Engineer: What does the binder cover on this target, a DUF6303 family protein from Streptomyces?

Analyst: Mostly a patch of strands where greasy side chains, I62, M77 and A78, sit beside polar ones such as H6, S8 and S60. Loops border it, bringing R10, W25 and G64. Every structure here is a computed model, and every shift in binding is a prediction, not a measurement.

Engineer: These are the sequences, each numbered straight along its chain.
Target: MNLKAHMSNRADWHLFVVLMKETRWPSHDWPDGTSIPTPAERVRVLADLGYEIEPGAEWSWIEGEPIEDWDAPVLLMASVSVRPIESGDER
Starting nanobody: QVQLQESGGGLVQAGESLRLSCAASGGTFSSYYMGWFRQAPGKEREFVASISSSGRTRYAMDFVKGRFTISRDNSKNTLYLQMNSLKPEDTAVYYCAANDLGIATTRDEFYPYWGQGTQVTVSS

A model of the two together, with the target as the first chain:
Amino acid sequence: MNLKAHMSNRADWHLFVVLMKETRWPSHDWPDGTSIPTPAERVRVLADLGYEIEPGAEWSWIEGEPIEDWDAPVLLMASVSVRPIESGDER
Amino acid sequence: QVQLQESGGGLVQAGESLRLSCAASGGTFSSYYMGWFRQAPGKEREFVASISSSGRTRYAMDFVKGRFTISRDNSKNTLYLQMNSLKPEDTAVYYCAANDLGIATTRDEFYPYWGQGTQVTVSS
Repeated sequence: MNLKAHMSNRADWHLFVVLMKETRWPSHDWPDGTSIPTPAERVRVLADLGYEIEPGAEWSWIEGEPIEDWDAPVLLMASVSVRPIESGDER
Repeated sequence: QVQLQESGGGLVQAGESLRLSCAASGGTFSSYYMGWFRQAPGKEREFVASISSSGRTRYAMDFVKGRFTISRDNSKNTLYLQMNSLKPEDTAVYYCAANDLGIATTRDEFYPYWGQGTQVTVSS
């Protein structure tokens, strides 16, 4: 199963895991003014949601093109393959 | 969370036309960048066409341009794909997809929202 997590900066930075069969998706919002979440922060947030990045997977990034306002902040989105963390007795 | 539902697929003969529809619910359709993708048996999913919230369109290379037309009706929350002069090579499951950032892209990993697909079969 090829699950994806998405992260974007529309408004504030937020991350969600796409679950096509569900109406509510695991998600996290960072506070106002937060810079691009670090790789460690992304891993921590995904783990808190019950997910981990697939071994060998890398974040793919895309930016929105300026259309009318070259002074507006750039919209960014990122995507990565994830998988559920296996249940265990220890972390 | 936006939900997408395709319809209008079926079996047709080569040279005929079909119009696919994608109904959207549960979100703000008018702000989304919408796309059509397709996947033939044994092949990877490929980009077909996309349309911005303002109606700017993009099509996969020469193979589909001139035969396929993407459009949207924001008052009905519906995306369309008009497919003319169909060929057996157009046989595939056709998927409607959306991204809520309005970002123009042909890369399917940046579309979080997908329909379940509608089958199009073109016989020779």

Analyst: The long CDR3 loop does most of the work. In the starting model, the binder's F110 lies across the target's S60, W61, I62, M77, A78 and S79, while L101, I103 and P112 cover other parts of the patch. That design is the first baseline.

Engineer: Round 1 pairs D100S with R107G, both in CDR3. What happens?

Analyst: It ranks much worse, so the baseline stays. D100 only grazes the target's R10 and M77, and R107 skims S60 and W61. With both changed, the model settles on no reliable placement. Losing an acid near the positive R10 may contribute, but the pair can't be separated.

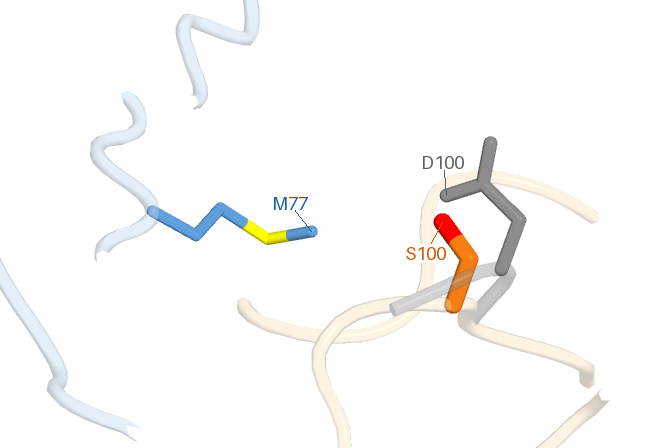
Close-up of D100S laid onto the earlier design's pose, with the old side chain gray, the new one orange and the target's M77 blue. Here and below, any dashes link polar atoms that lie close in one sampled model; some don't hold up in repeat predictions, and the text doesn't count them.

Engineer: Round 2 combines L101G and I103F, in the middle of CDR3.

Analyst: Predicted binding is improved, and both mutations enter the baseline. L101 had covered the target's S8, R10 and M77; G101 gives that up but keeps its backbone H-bond to R10. I103 had touched I62, G64 and M77, whereas F103 reaches E63, G64, L75, L76 and M77. The binder's G102 also gains a backbone H-bond with E65. The larger aromatic ring probably helps cover this greasy area, though the two changes arrive together.

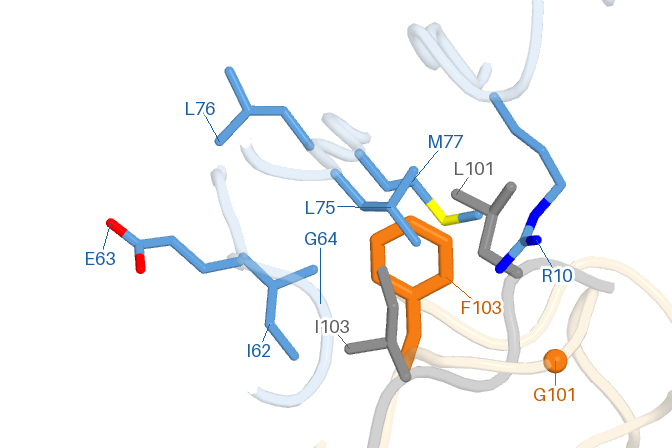
Close-up of L101G and I103F with the target's R10, I62, E63, G64, L75, L76 and M77.

Engineer: Round 3 is F103V with Y113N. Y113 sits near the end of CDR3, against the target's W25.

Analyst: The pair ranks far below the baseline and is dropped. F103 was covering E63 through M77, and neither replacement has a dependable modelled position. Valine is smaller than phenylalanine and asparagine lacks tyrosine's ring, so lost contact area is a plausible cause, with the blame unassigned.

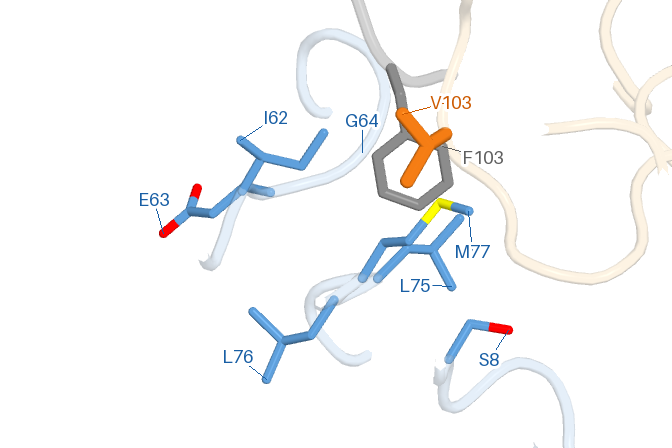
Close-up of F103V with the target's S8, I62, E63, G64, L75, L76 and M77.

Engineer: Round 4 is a single mutation, N99L, at a CDR3 position with no steady contact.

Analyst: It ranks better and is carried forward. L99 now rests on the target's M77, and the binder's P112 adds W25 to its contacts. A greasy side chain likely suits M77 better than polar asparagine does.

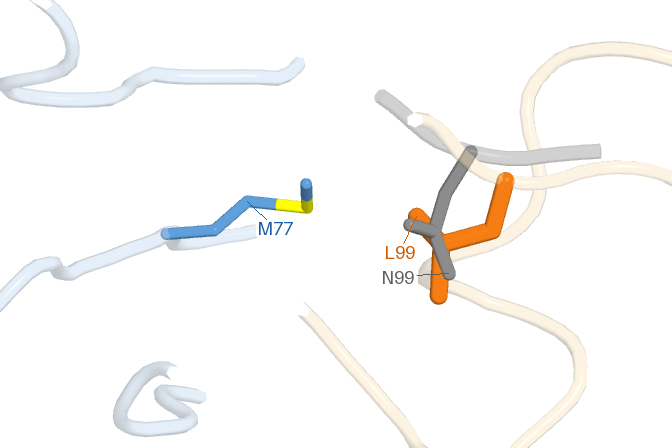
Close-up of N99L with the target's M77.

Engineer: Round 5 puts G101A together with F110V. One residue holds R10 through its backbone, and the other is that broad aromatic contact.

Analyst: Predicted affinity is much lower, and the baseline is unchanged. The model can't place either new residue with confidence. Valine offers less surface than phenylalanine to the target's S60-to-S79 patch, which may matter, but G101A could share the blame.

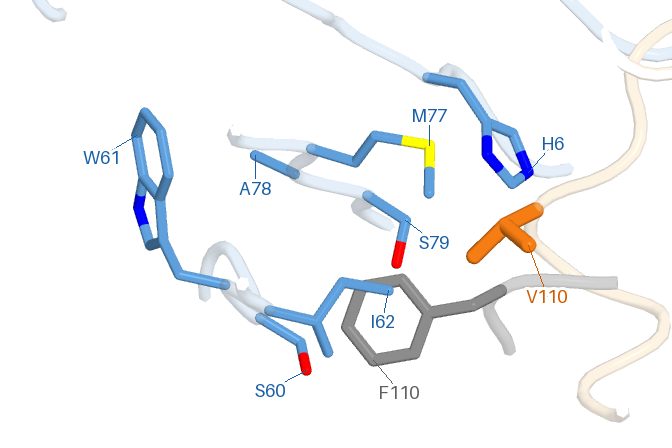
Close-up of F110V with the target's H6, S60, W61, I62, M77, A78 and S79.

Engineer: Round 6 is D100E plus G101P, neighbours in CDR3.

Analyst: The pair ranks better and becomes part of the baseline. D100 only brushed R10, while E100 lies against the target's M77. P101 keeps the backbone H-bond to R10 and adds side-chain contact with it; F103 now touches R10 too. The longer acid probably reaches further while keeping its negative charge, but the gain belongs to the pair.

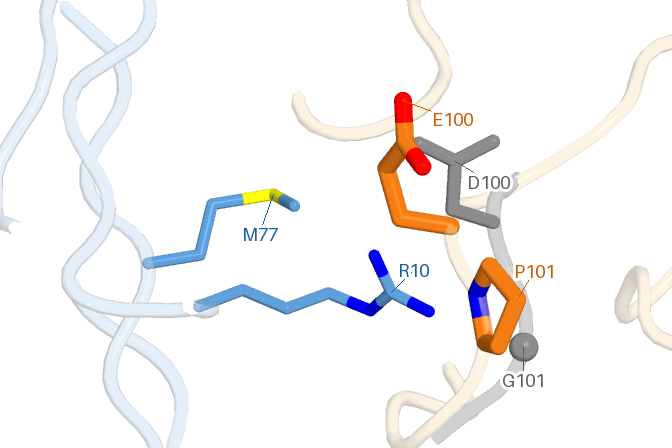
Close-up of D100E and G101P with the target's R10 and M77.

Engineer: Round 7 tries F110V again, now with P112R. P112 sits among the target's H6, F16 and W25.

Analyst: This ranks far worse, and neither mutation is kept. Both positions lose a trustworthy pose. Arginine brings a charge to a spot lined partly by aromatic rings, a likely poor trade, though F110V could account for some or all of the drop.

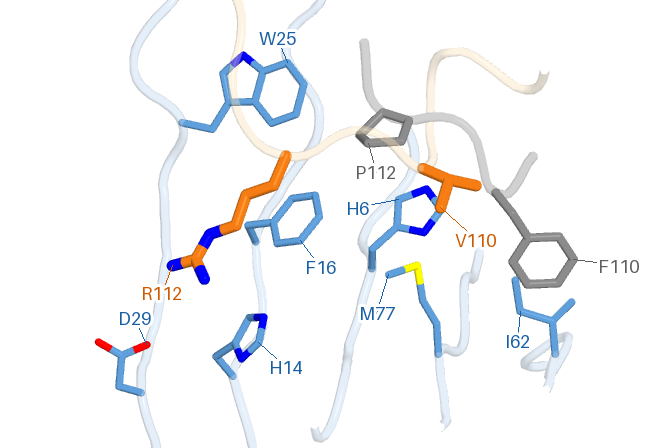
Close-up of F110V and P112R with the target's H6, H14, F16, W25, D29, I62 and M77.

Engineer: Round 8 swaps F110 for methionine, which is greasy but has no ring, and adds R107L.

Analyst: Predicted binding is reduced, though less drastically, and the baseline holds. M110 keeps most of F110's contacts but loses the target's W61, and L107 finds no steady partner. Elsewhere, E100 leaves M77, F103 leaves R10, and E109 loses its backbone H-bond to H6. Losing the aromatic ring may weaken the fit, but R107L is a second suspect.

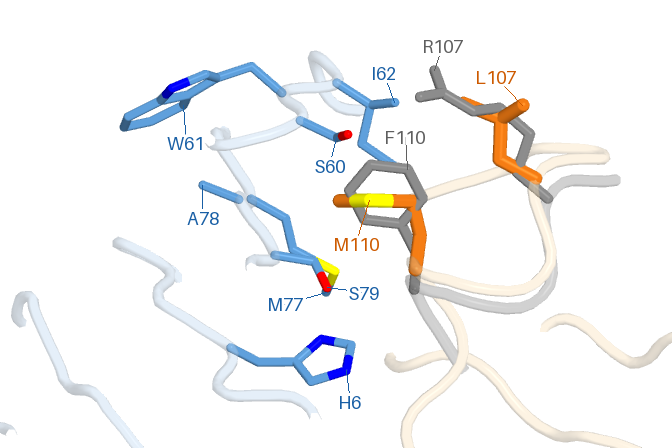
Close-up of R107L and F110M with the target's H6, S60, W61, I62, M77, A78 and S79.

Engineer: Round 9 is Y111N alone. Y111 only grazes H6.

Analyst: Even so, it ranks far worse and is rejected. The new loop has no reliable pose. So slight a contact doesn't explain so large a drop; Y111 may matter to the loop itself, but the model doesn't show how.

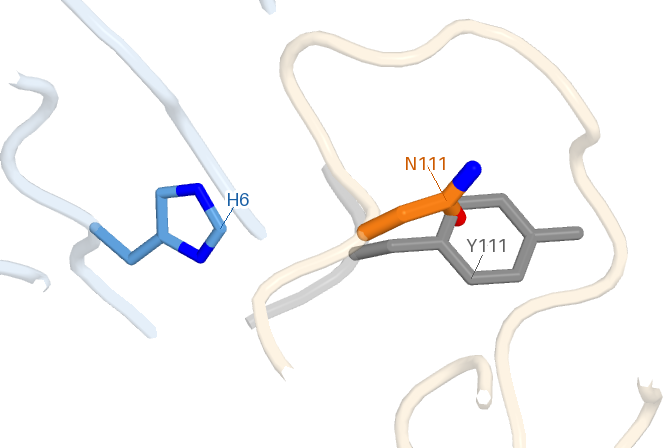
Close-up of Y111N with the target's H6.

Engineer: Round 10 joins E100I and P112Y, trading an acid for a greasy side chain and proline for a larger aromatic.

Analyst: It ranks much worse, so both are left out. Oddly, I100 still touches the target's M77, and Y112 keeps H6, F16 and W25 while adding M77. Meanwhile Q1, in the binder's framework, swaps W25 for T23, and F103 loses R10. Removing a negative charge near R10 could hurt, but this pair alone can't show it.

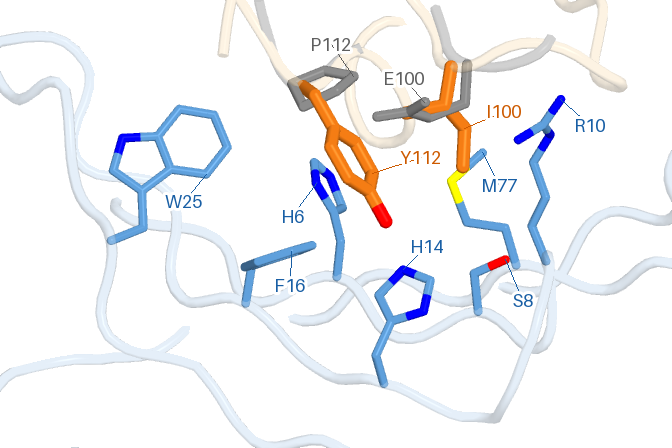
Close-up of E100I and P112Y with the target's H6, S8, R10, H14, F16, W25 and M77.

Engineer: Round 11 makes F110 larger: F110W, on its own.

Analyst: Predicted affinity is far lower, and F110 stays. W110 touches all the same target residues, yet its neighbour E109 loses backbone H-bonds to H6 and S79, and F103 lets go of R10. The bulkier ring probably disturbs the surrounding loop.

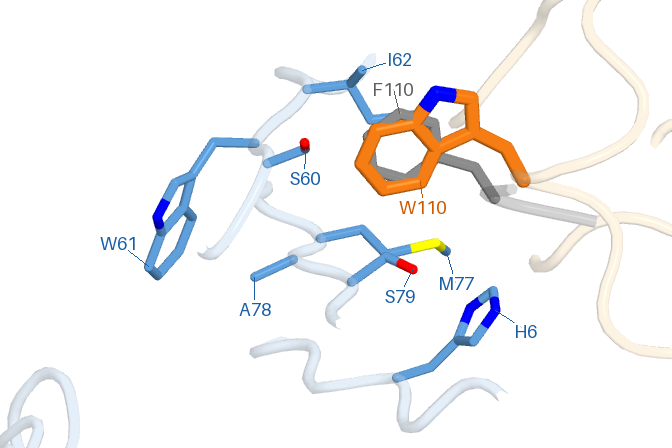
Close-up of F110W with the target's H6, S60, W61, I62, M77, A78 and S79.

Engineer: Round 12 is F103H, keeping a ring but making it more polar.

Analyst: It ranks far worse, and the baseline keeps F103. That residue spans R10, I62, E63, G64, L75, L76 and M77, while H103 has no dependable placement. A more polar ring is probably a poor match for the greasy part of that surface.

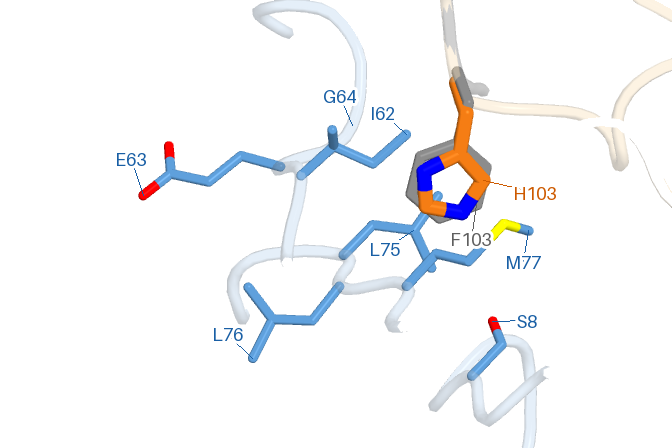
Close-up of F103H with the target's S8, I62, E63, G64, L75, L76 and M77.

Engineer: Round 13 tests P101V and F103I together.

Analyst: A large predicted loss, so neither is adopted. V101 touches the target's R10 and M77 but no longer makes the backbone H-bond to R10. I103 drops R10 and L76, and E100 comes off M77. Isoleucine lacks the broad aromatic ring, a possible reason, but both positions changed.

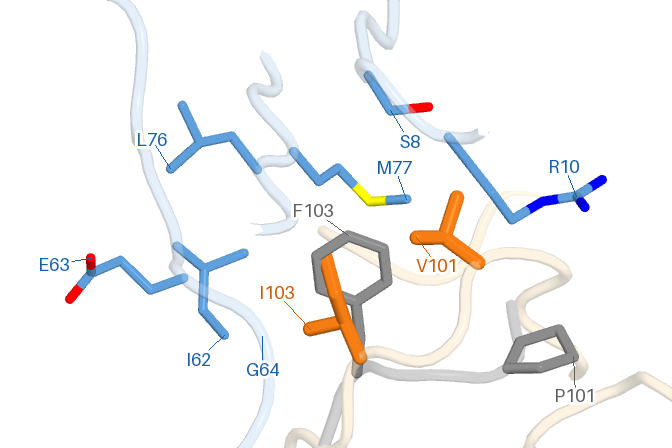
Close-up of P101V and F103I with the target's S8, R10, I62, E63, G64, L76 and M77.

Engineer: Round 14 is P112F by itself, an aromatic near the target's F16 and W25.

Analyst: It ranks much worse, and P112 remains. F112 keeps H6 and F16 but trades W25 for V18. E100 shifts from M77 to R10, and F103 loses R10. The larger side chain seems to push the loop out of its preferred arrangement.

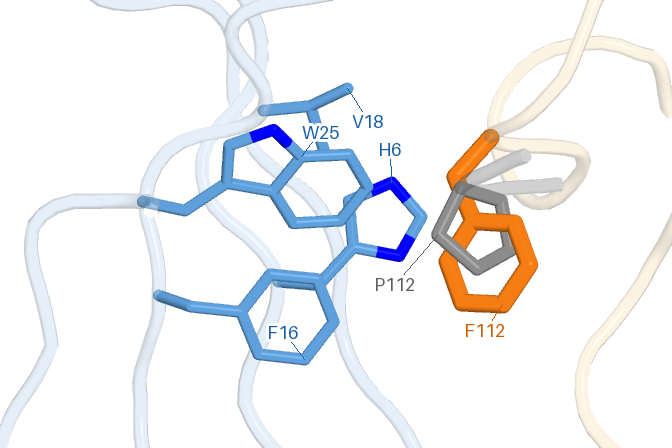
Close-up of P112F with the target's H6, F16, V18 and W25.

Engineer: Round 15 takes P112Y alone, without E100I.

Analyst: Predicted binding is reduced, but not as severely as with the pair, so the baseline stands. Y112 keeps H6, F16 and W25 and gains V18, yet P101 and F103 both lose R10, and Q1 swaps W25 for T23. Bulk again seems costly here. The comparison also suggests that E100I adds harm of its own.

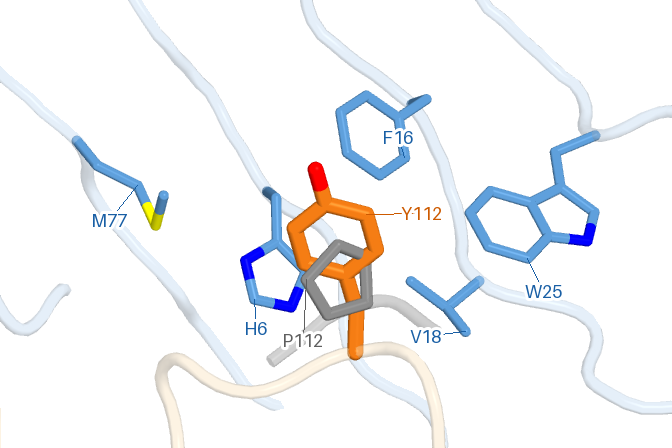
Close-up of P112Y with the target's H6, F16, V18, W25 and M77.

Engineer: Round 16 is L99F, a larger greasy residue over M77.

Analyst: It ranks far worse, and L99 is retained. F99 still meets the target's M77, but E100 loses that residue, and P101 and F103 lose R10. Extra size probably crowds the neighbours.

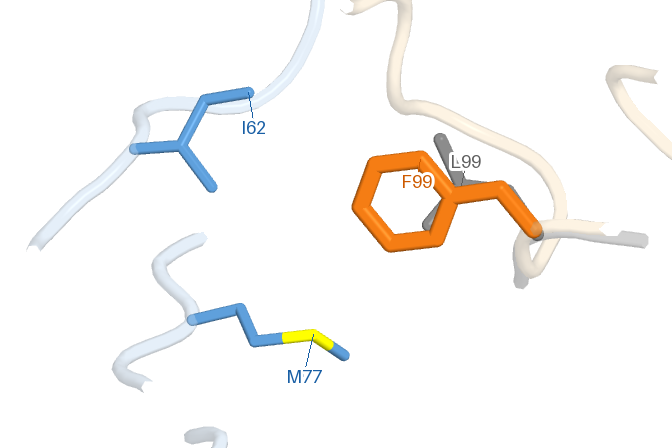
Close-up of L99F with the target's I62 and M77.

Engineer: Which design stands at the end?

Analyst: The baseline from round 6, carrying N99L, D100E, L101P and I103F relative to the start. It ranks far better than the starting design, with a confident predicted interface.
Final design: QVQLQESGGGLVQAGESLRLSCAASGGTFSSYYMGWFRQAPGKEREFVASISSSGRTRYAMDFVKGRFTISRDNSKNTLYLQMNSLKPEDTAVYYCAALEPGFATTRDEFYPYWGQGTQVTVSS

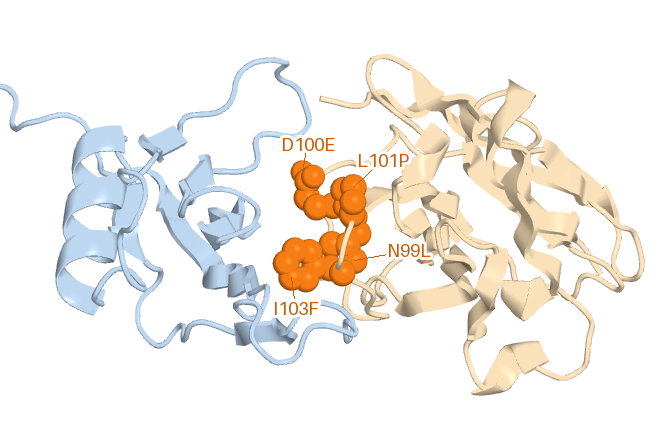
The whole final complex, with the target pale blue, the binder pale orange and the side chains that differ from the start as orange spheres.

Engineer: So what does this target want from a binder?

Analyst: The predictions favor broad aromatic cover from F103 and F110. At 103, histidine alone fails, and valine and isoleucine fail in pairs. At 110, tryptophan alone is too much, while valine and methionine lose in company. Position 99 favors leucine over M77: asparagine is too polar, phenylalanine probably too big.

Near R10, an acid at 100 looks best, glutamate being the current choice, and proline at 101 keeps the backbone H-bond; that evidence comes from paired mutations. Compact proline suits 112, since both larger aromatics lose there alone. Y111 is best left in place, for reasons the contacts don't reveal.

Above all, avoid judging a mutation by its own contacts. Several replacements keep theirs while neighbouring residues lose their hold, and the predicted binding falls.